The target is the type-2 KH domain of small ribosomal subunit protein uS3 from Dehalococcoides mccartyi. Its binding site is a largely hydrophobic surface where helices meet beta strands, with charged side chains around the rim.

Target sequence: LRKAISKKYVDAAISQVDIERQSNKVTVSVRTARPGIVIGRGGQRVDEMRHFLEDLIGKKVQLNIVEIS

The starting design, a 93-residue minibinder: NGERLDKVLLTQAVKIYKSLERMFEKSKKERKKILKSAREKVEETKKELEEIKKEEAKTEEEKEEYDRRIKRFDRLMKKLIKEFEKEAEALDN

All effects on binding described here, like the structures behind them, are computed rather than measured. The binder's first helix lies across the target's strands and helices, while its third helix runs along target Phe52, Asp55 and Leu56. Each variant is made from the working design, meaning the best one so far, and compared with it.

## Variant 1: Arg72→Phe

The predicted effect of Arg72→Phe, in the binder's third helix, is negative. Arginine donates a hydrogen bond to the backbone of target Asp55. Phenylalanine rests against Asp55 and Leu56 but has no side-chain donor, and its packing apparently does not make up for the lost bond. Arg72 stays.

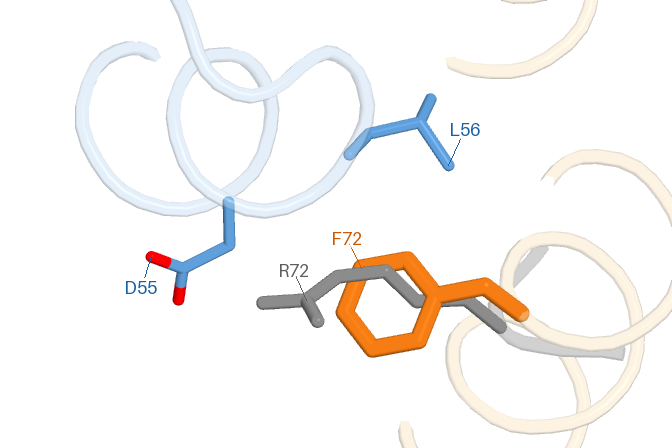
Arg72→Phe beside target Asp55 and Leu56, with the old side chain in gray, the new one in orange and target residues in blue. In every panel, a dashed line is a polar contact in that particular model; the text follows the consensus of the predictions, so the two can differ.

## Variant 2: Glu3→Gln and Leu80→Phe

With Glu3→Gln in the first helix and Leu80→Phe in the third, the design is less likely to bind, by the model. Beforehand, Glu3 lies against target Arg21 and Leu80 against target Phe52. The variant cannot be placed reliably on the target, so its contacts are unknown. Removing a negative charge near arginine could hurt, as could adding bulk beside Phe52. Neither edit is kept.

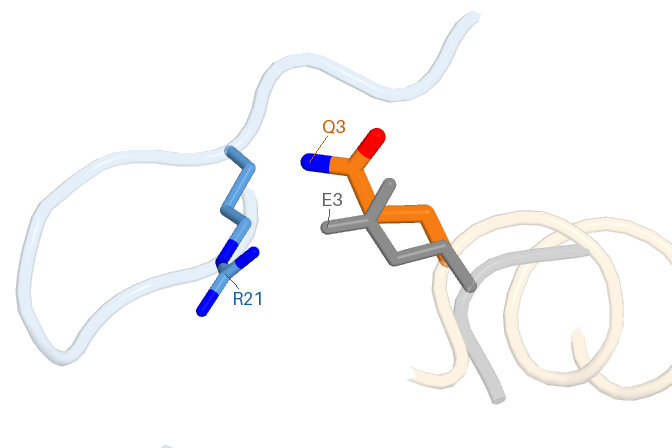
The Glu3→Gln edit, shown with target Arg21.

## Variant 3: Asp6→Glu

Asp6→Glu, early in the first helix, has a positive predicted effect. Aspartate already forms salt bridges with target Arg21 and Lys59. Glutamate keeps both and also packs against those residues and Ile57. Since the charge is the same, the benefit probably comes from the extra methylene, which lets the side chain reach the target surface. Glu6 enters the working design.

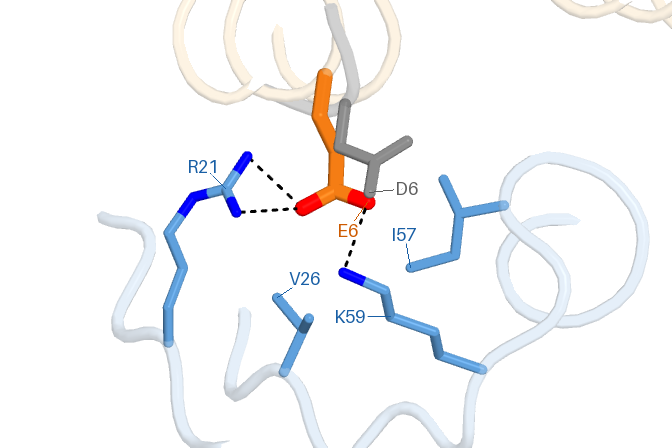
Asp6→Glu among target Arg21, Val26, Ile57 and Lys59.

## Variant 4: Glu21→Ile

Farther along the first helix, Glu21→Ile makes the design far more likely to bind, by the model. Glutamate lies against target Arg45 without forming a salt bridge. Isoleucine retains that contact and adds Ile37 and Val38. The likely explanation is that a branched hydrocarbon covers this nonpolar patch well, whereas a carboxylate is costly to pull out of water. Ile21 is carried forward.

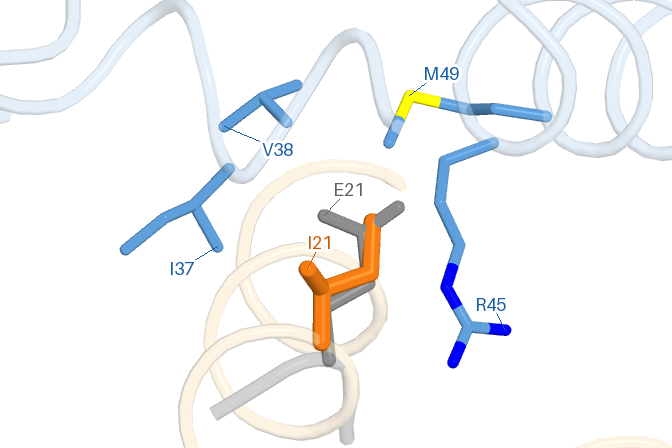
Glu21→Ile with target Ile37, Val38, Arg45 and Met49.

## Variant 5: Val14→Tyr

For Val14→Tyr, in the middle of the first helix, the predicted effect is strongly negative. Valine sits among target Val17, Val30 and Leu53, at the hydrophobic center of the site. Tyrosine still meets both valines but trades Leu53 for Met49. Its rigid ring and polar hydroxyl probably fit poorly in a space that suits a compact side chain. Val14 is retained.

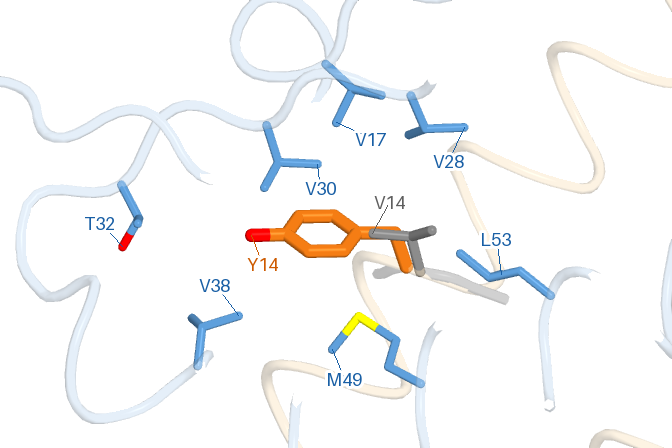
Val14→Tyr surrounded by target Val17, Val28, Val30, Thr32, Val38, Met49 and Leu53.

## Variant 6: Arg22→Ile and Phe24→Leu

Together, Arg22→Ile and Phe24→Leu, near the end of the first helix, have a positive predicted effect. Arg22 has no consistent target partner, and Ile22 only grazes target Arg34. Position 24 brushes target Arg45 with either side chain, while binder Glu25 loses its salt bridge to Arg34.

These contacts do not explain the gain. Removing a positive charge near target arginines might help, but neither edit can be credited separately. Both join the working design.

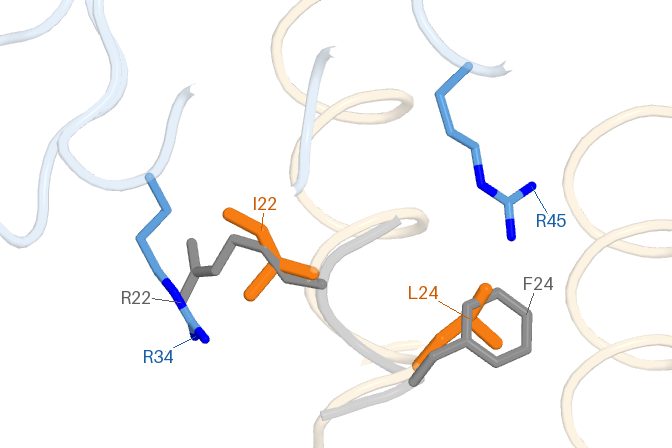
Arg22→Ile and Phe24→Leu, shown with target Arg34 and Arg45.

## Variant 7: Arg72→Met and Glu87→Gly

Pairing Arg72→Met with Glu87→Gly, both in the third helix, leaves the design less likely to bind, by the model. Methionine gives up the hydrogen bond to the backbone of target Asp55 and makes only glancing contact with Asp55 and Leu56. Glycine removes the salt bridge from Glu87 to target Arg45 and may also loosen the helix. Either loss could account for the result, and the pair is dropped.

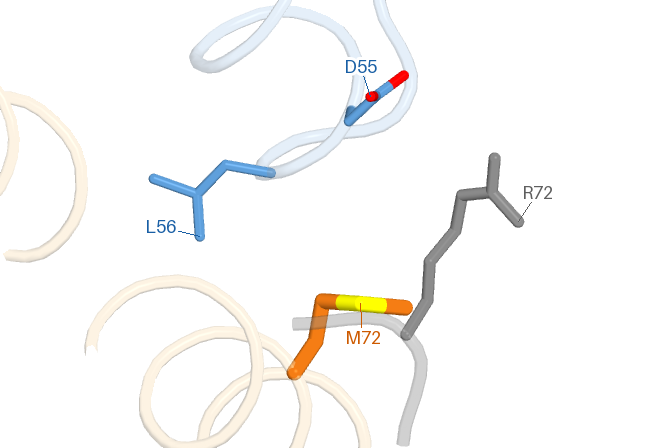
The Arg72→Met edit next to target Asp55 and Leu56.

## Variant 8: Leu76→Phe and Leu80→Phe

The predicted effect of Leu76→Phe with Leu80→Phe, one turn apart on the third helix, is strongly negative. Leu76 covers target Phe52, Asp55 and Leu56, and Leu80 also meets Phe52. After the edits, Phe76 reaches only Phe52 and Phe80 has no lasting contact. The neighboring rings may be too bulky to let the helix sit flush against the target. Both leucines remain.

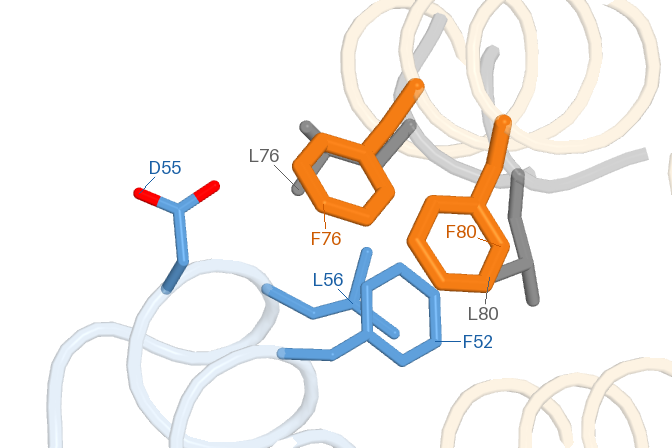
Leu76→Phe and Leu80→Phe opposite target Phe52, Asp55 and Leu56.

## Variant 9: Leu76→Phe

On its own, Leu76→Phe has an essentially neutral predicted effect. The ring keeps leucine's contacts with target Phe52, Asp55 and Leu56. Elsewhere, binder Leu9 picks up target Leu56 and binder Lys15 picks up Val17, while binder Glu6 and Phe73 lose their packing against Ile57 and Leu56, respectively.

Position 76 therefore tolerates a ring, which suggests that the previous variant's penalty comes from Phe80 or from the combination. With no clear gain, Leu76 stays.

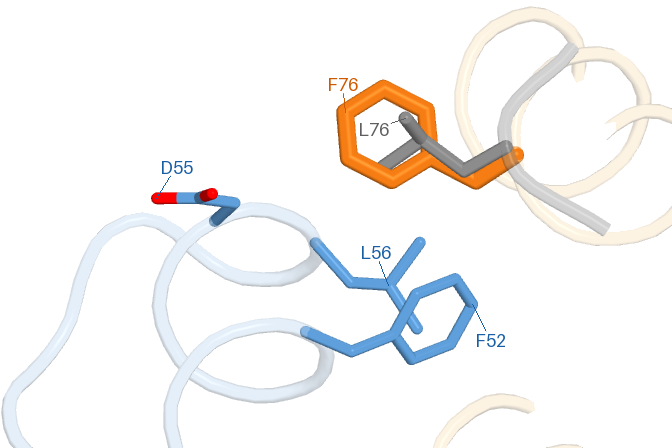
Leu76→Phe with target Phe52, Asp55 and Leu56.

## Variant 10: Glu87→Leu

By the model, the design is less likely to bind with Glu87→Leu, late in the third helix. The salt bridge to target Arg45 disappears, and leucine finds no stable contact in its place. Because this edit comes alone, it is better evidence than variant 7 that the charge pair contributes. The working design keeps Glu87.

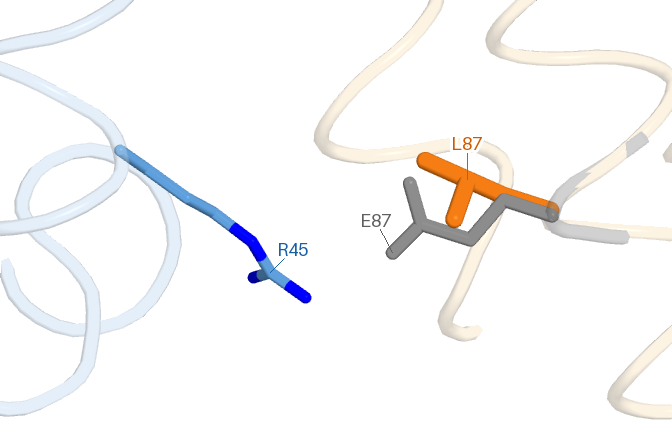
Glu87→Leu, shown with target Arg45.

## Variant 11: Glu6→Lys and Leu9→Phe

Combining Glu6→Lys and Leu9→Phe in the first helix gives a negative predicted effect. Lysine loses the salt bridges to target Arg21 and Lys59 and the packing against Ile57, and it puts a positive charge beside Lys59. Phe9 sits more fully against target Leu56 than leucine does.

Binder Arg72 also gains a salt bridge to target Asp55, while binder Glu3 and Leu76 lose contact with Arg21 and Asp55, respectively. The charge reversal is a plausible cause, though it is not isolated. Neither edit is adopted.

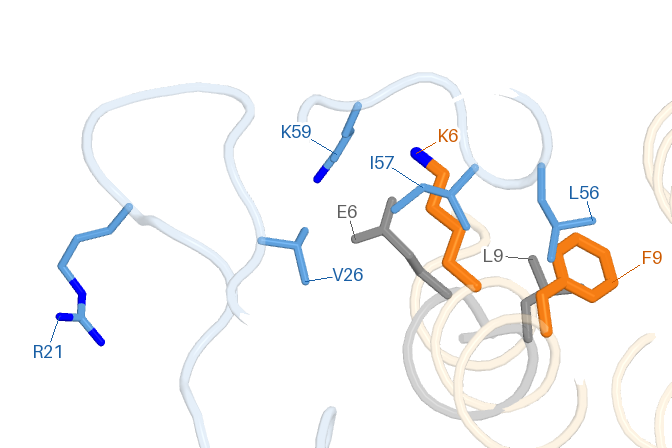
Glu6→Lys and Leu9→Phe with target Arg21, Val26, Leu56, Ile57 and Lys59.

## Variant 12: Lys18→Ala

Lys18→Ala, in the first helix, leaves the design about as likely to bind, by the model. Lysine hydrogen-bonds to the backbone of target Arg31 and leans on Val38, whereas alanine contacts target Ile14. The binder shifts, bringing its Leu9, Lys15 and Ile22 against target Leu56, Val17 and Val38, respectively. That new packing may offset the lost interactions. Lys18 remains in place.

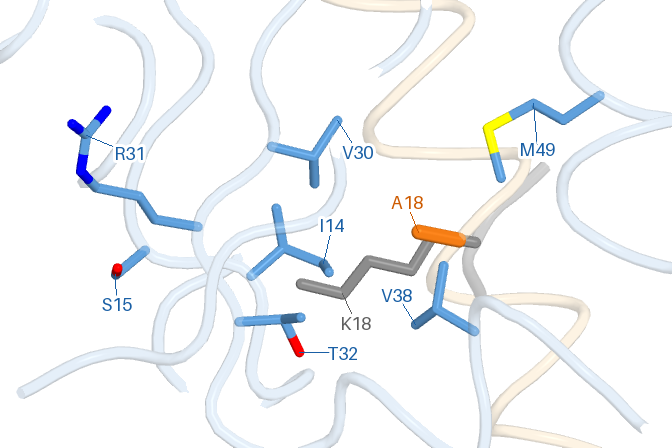
Lys18→Ala near target Ile14, Ser15, Val30, Arg31, Thr32, Val38 and Met49.

## Variant 13: Ile21→Lys

Ile21→Lys, in the first helix, has a large negative predicted effect. Lysine still reaches target Ile37 and Arg45 but loses Val38, and it brings a positive charge toward the arginine. Binder Lys18 also loses its bond to the Arg31 backbone. New contacts from binder Val14 to Met49 and from Ile22 to Ile37 evidently do not compensate.

Glutamate and lysine both fare far worse here than isoleucine, which points to a need for nonpolar packing. Ile21 stays.

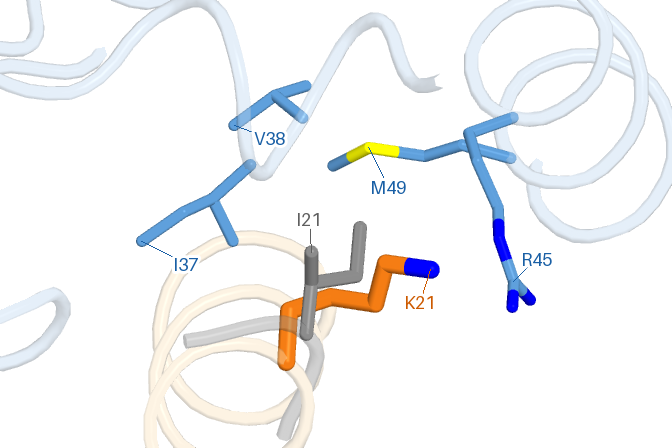
Ile21→Lys beside target Ile37, Val38, Arg45 and Met49.

## Variant 14: Glu6→Phe

With Glu6→Phe in the first helix, the predicted effect is roughly neutral. The salt bridges to target Arg21 and Lys59 give way to ring packing against Arg21, Val26 and Ile57. Binder Leu9 and Val14 gain contacts with target Leu56 and Met49, respectively, and binder Leu10 loses Leu53.

Nonpolar contact seems able to substitute for charge pairing here, consistent with the idea that glutamate outdoes aspartate through reach. Glu6 is retained.

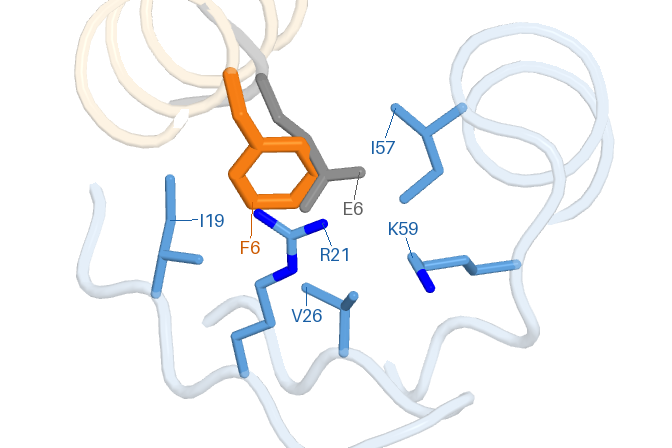
Glu6→Phe among target Ile19, Arg21, Val26, Ile57 and Lys59.

## Variant 15: Val14→Met and Phe73→Tyr

A variant carrying Val14→Met in the first helix and Phe73→Tyr in the third is less likely to bind, by the model. Methionine keeps target Val17, Val30 and Leu53 and extends to Val28, Met49 and Leu63. Tyrosine, like phenylalanine, rests on target Leu56.

Touching more residues need not mean fitting better. Methionine may crowd the site, or the tyrosine hydroxyl may be awkward to bury, and the contacts cannot distinguish these possibilities. Both edits are set aside.

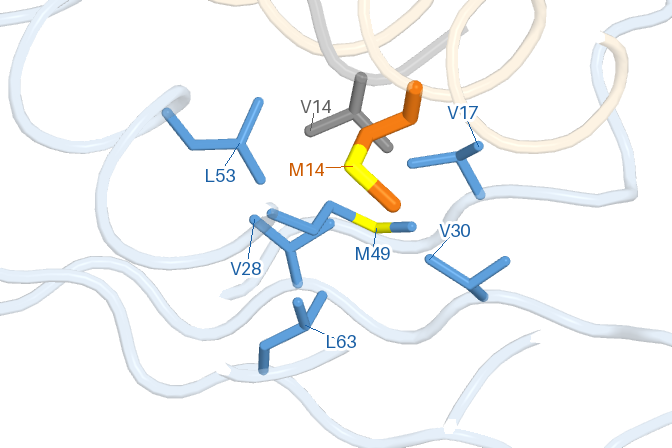
The Val14→Met edit with target Val17, Val28, Val30, Met49, Leu53 and Leu63.

## Variant 16: Met77→Leu

The predicted effect of Met77→Leu, in the third helix, is negligible. Both side chains lie against target Phe52. They are similar in size and hydrophobicity, so either probably gives the ring an adequate surface. Met77 stays.

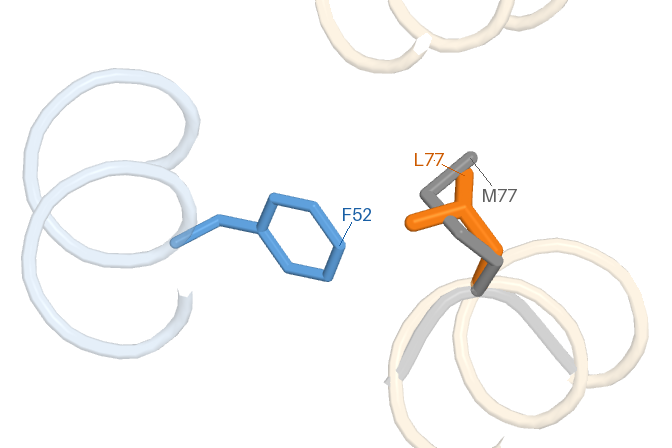
Met77→Leu next to target Phe52.

## Variant 17: Glu25→Ala and Phe73→Ile

Glu25→Ala at the end of the first helix, together with Phe73→Ile in the third, makes the design far less likely to bind, by the model. Alanine loses glutamate's contact with target Ile37, while Ile73 still meets Leu56. Binder Leu9 gains Leu56, but Lys18 loses its bond to the target's Arg31 backbone and Leu76 comes away from target Phe52.

Losses on both helices suggest a change in how the binder sits, which cannot be assigned to either edit alone. Glu25 and Phe73 are kept.

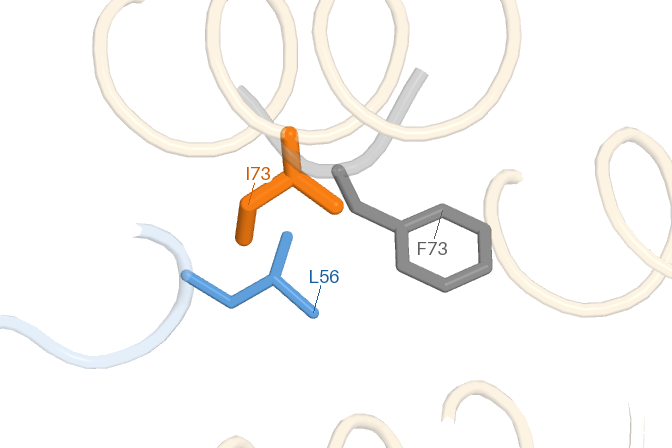
The Phe73→Ile edit beside target Leu56.

## Variant 18: Leu80→Gly

Leu80→Gly, in the third helix, has a predicted effect close to neutral. Leucine rests against target Phe52, which glycine only skims, while binder Leu9 and Val14 gain contacts with target Leu56 and Met49, respectively. The side chain at 80 thus appears dispensable, although both variants with phenylalanine there do worse. Leu80 remains.

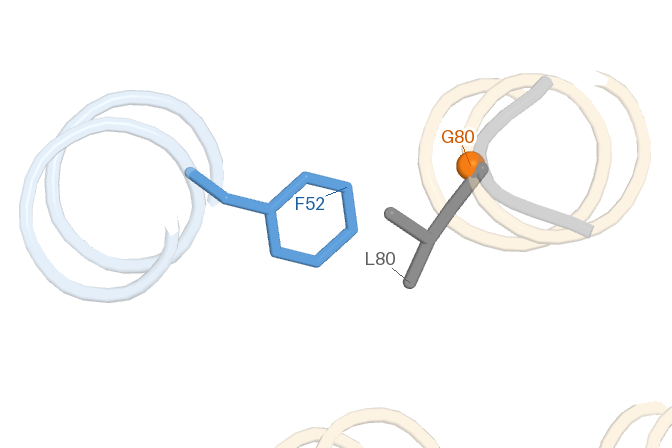
Leu80→Gly, shown with target Phe52.

## The final design and what the target favors

The best design overall is variant 6, which carries Asp6→Glu, Glu21→Ile, Arg22→Ile and Phe24→Leu. By the model, it is far more likely to bind than the starting design, and its interface is predicted with confidence.

Final sequence: NGERLEKVLLTQAVKIYKSLIIMLEKSKKERKKILKSAREKVEETKKELEEIKKEEAKTEEEKEEYDRRIKRFDRLMKKLIKEFEKEAEALDN

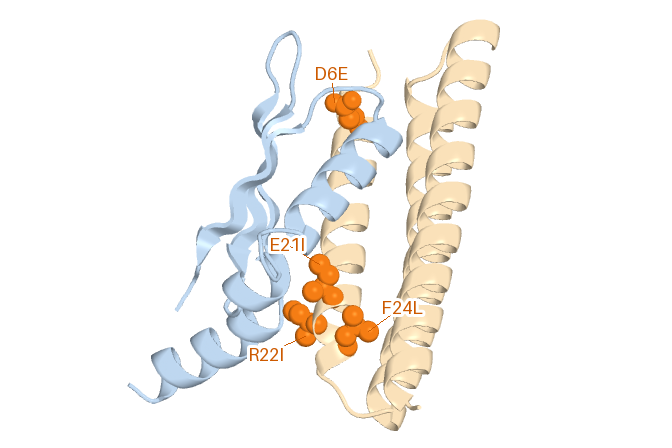
The final complex, with the target in pale blue, the binder in pale orange and the side chains that differ from the start as orange spheres.

The predictions favor a hydrophobic stripe along the binder's first helix. The clearest preferences are isoleucine at 21, against target Ile37 and Val38, and a compact valine at 14, against target Val17, Val30 and Leu53. Binder Leu10 and Tyr17 complete the stripe, though neither is varied. On the third helix, Phe73, Leu76 and Met77 cover target Phe52 and Leu56. Phenylalanine is tolerated at 76, leucine at 77 and even glycine at 80.

At the rim, the predictions favor Arg72 for its hydrogen bond to the target's Asp55 backbone and Glu87 for its salt bridge to target Arg45. Binder position 6 does best with a side chain that reaches target Arg21 and Ile57, either glutamate or phenylalanine, while Lys18 can be trimmed to alanine with little change.

The edits to avoid, by the model, are a charged residue at 21, tyrosine at 14 and nonpolar replacements at 72 or 87. Lysine at 6, methionine at 14, phenylalanine at 80 and replacements for Glu25 or Phe73 also call for caution, although the evidence against them comes only from paired edits.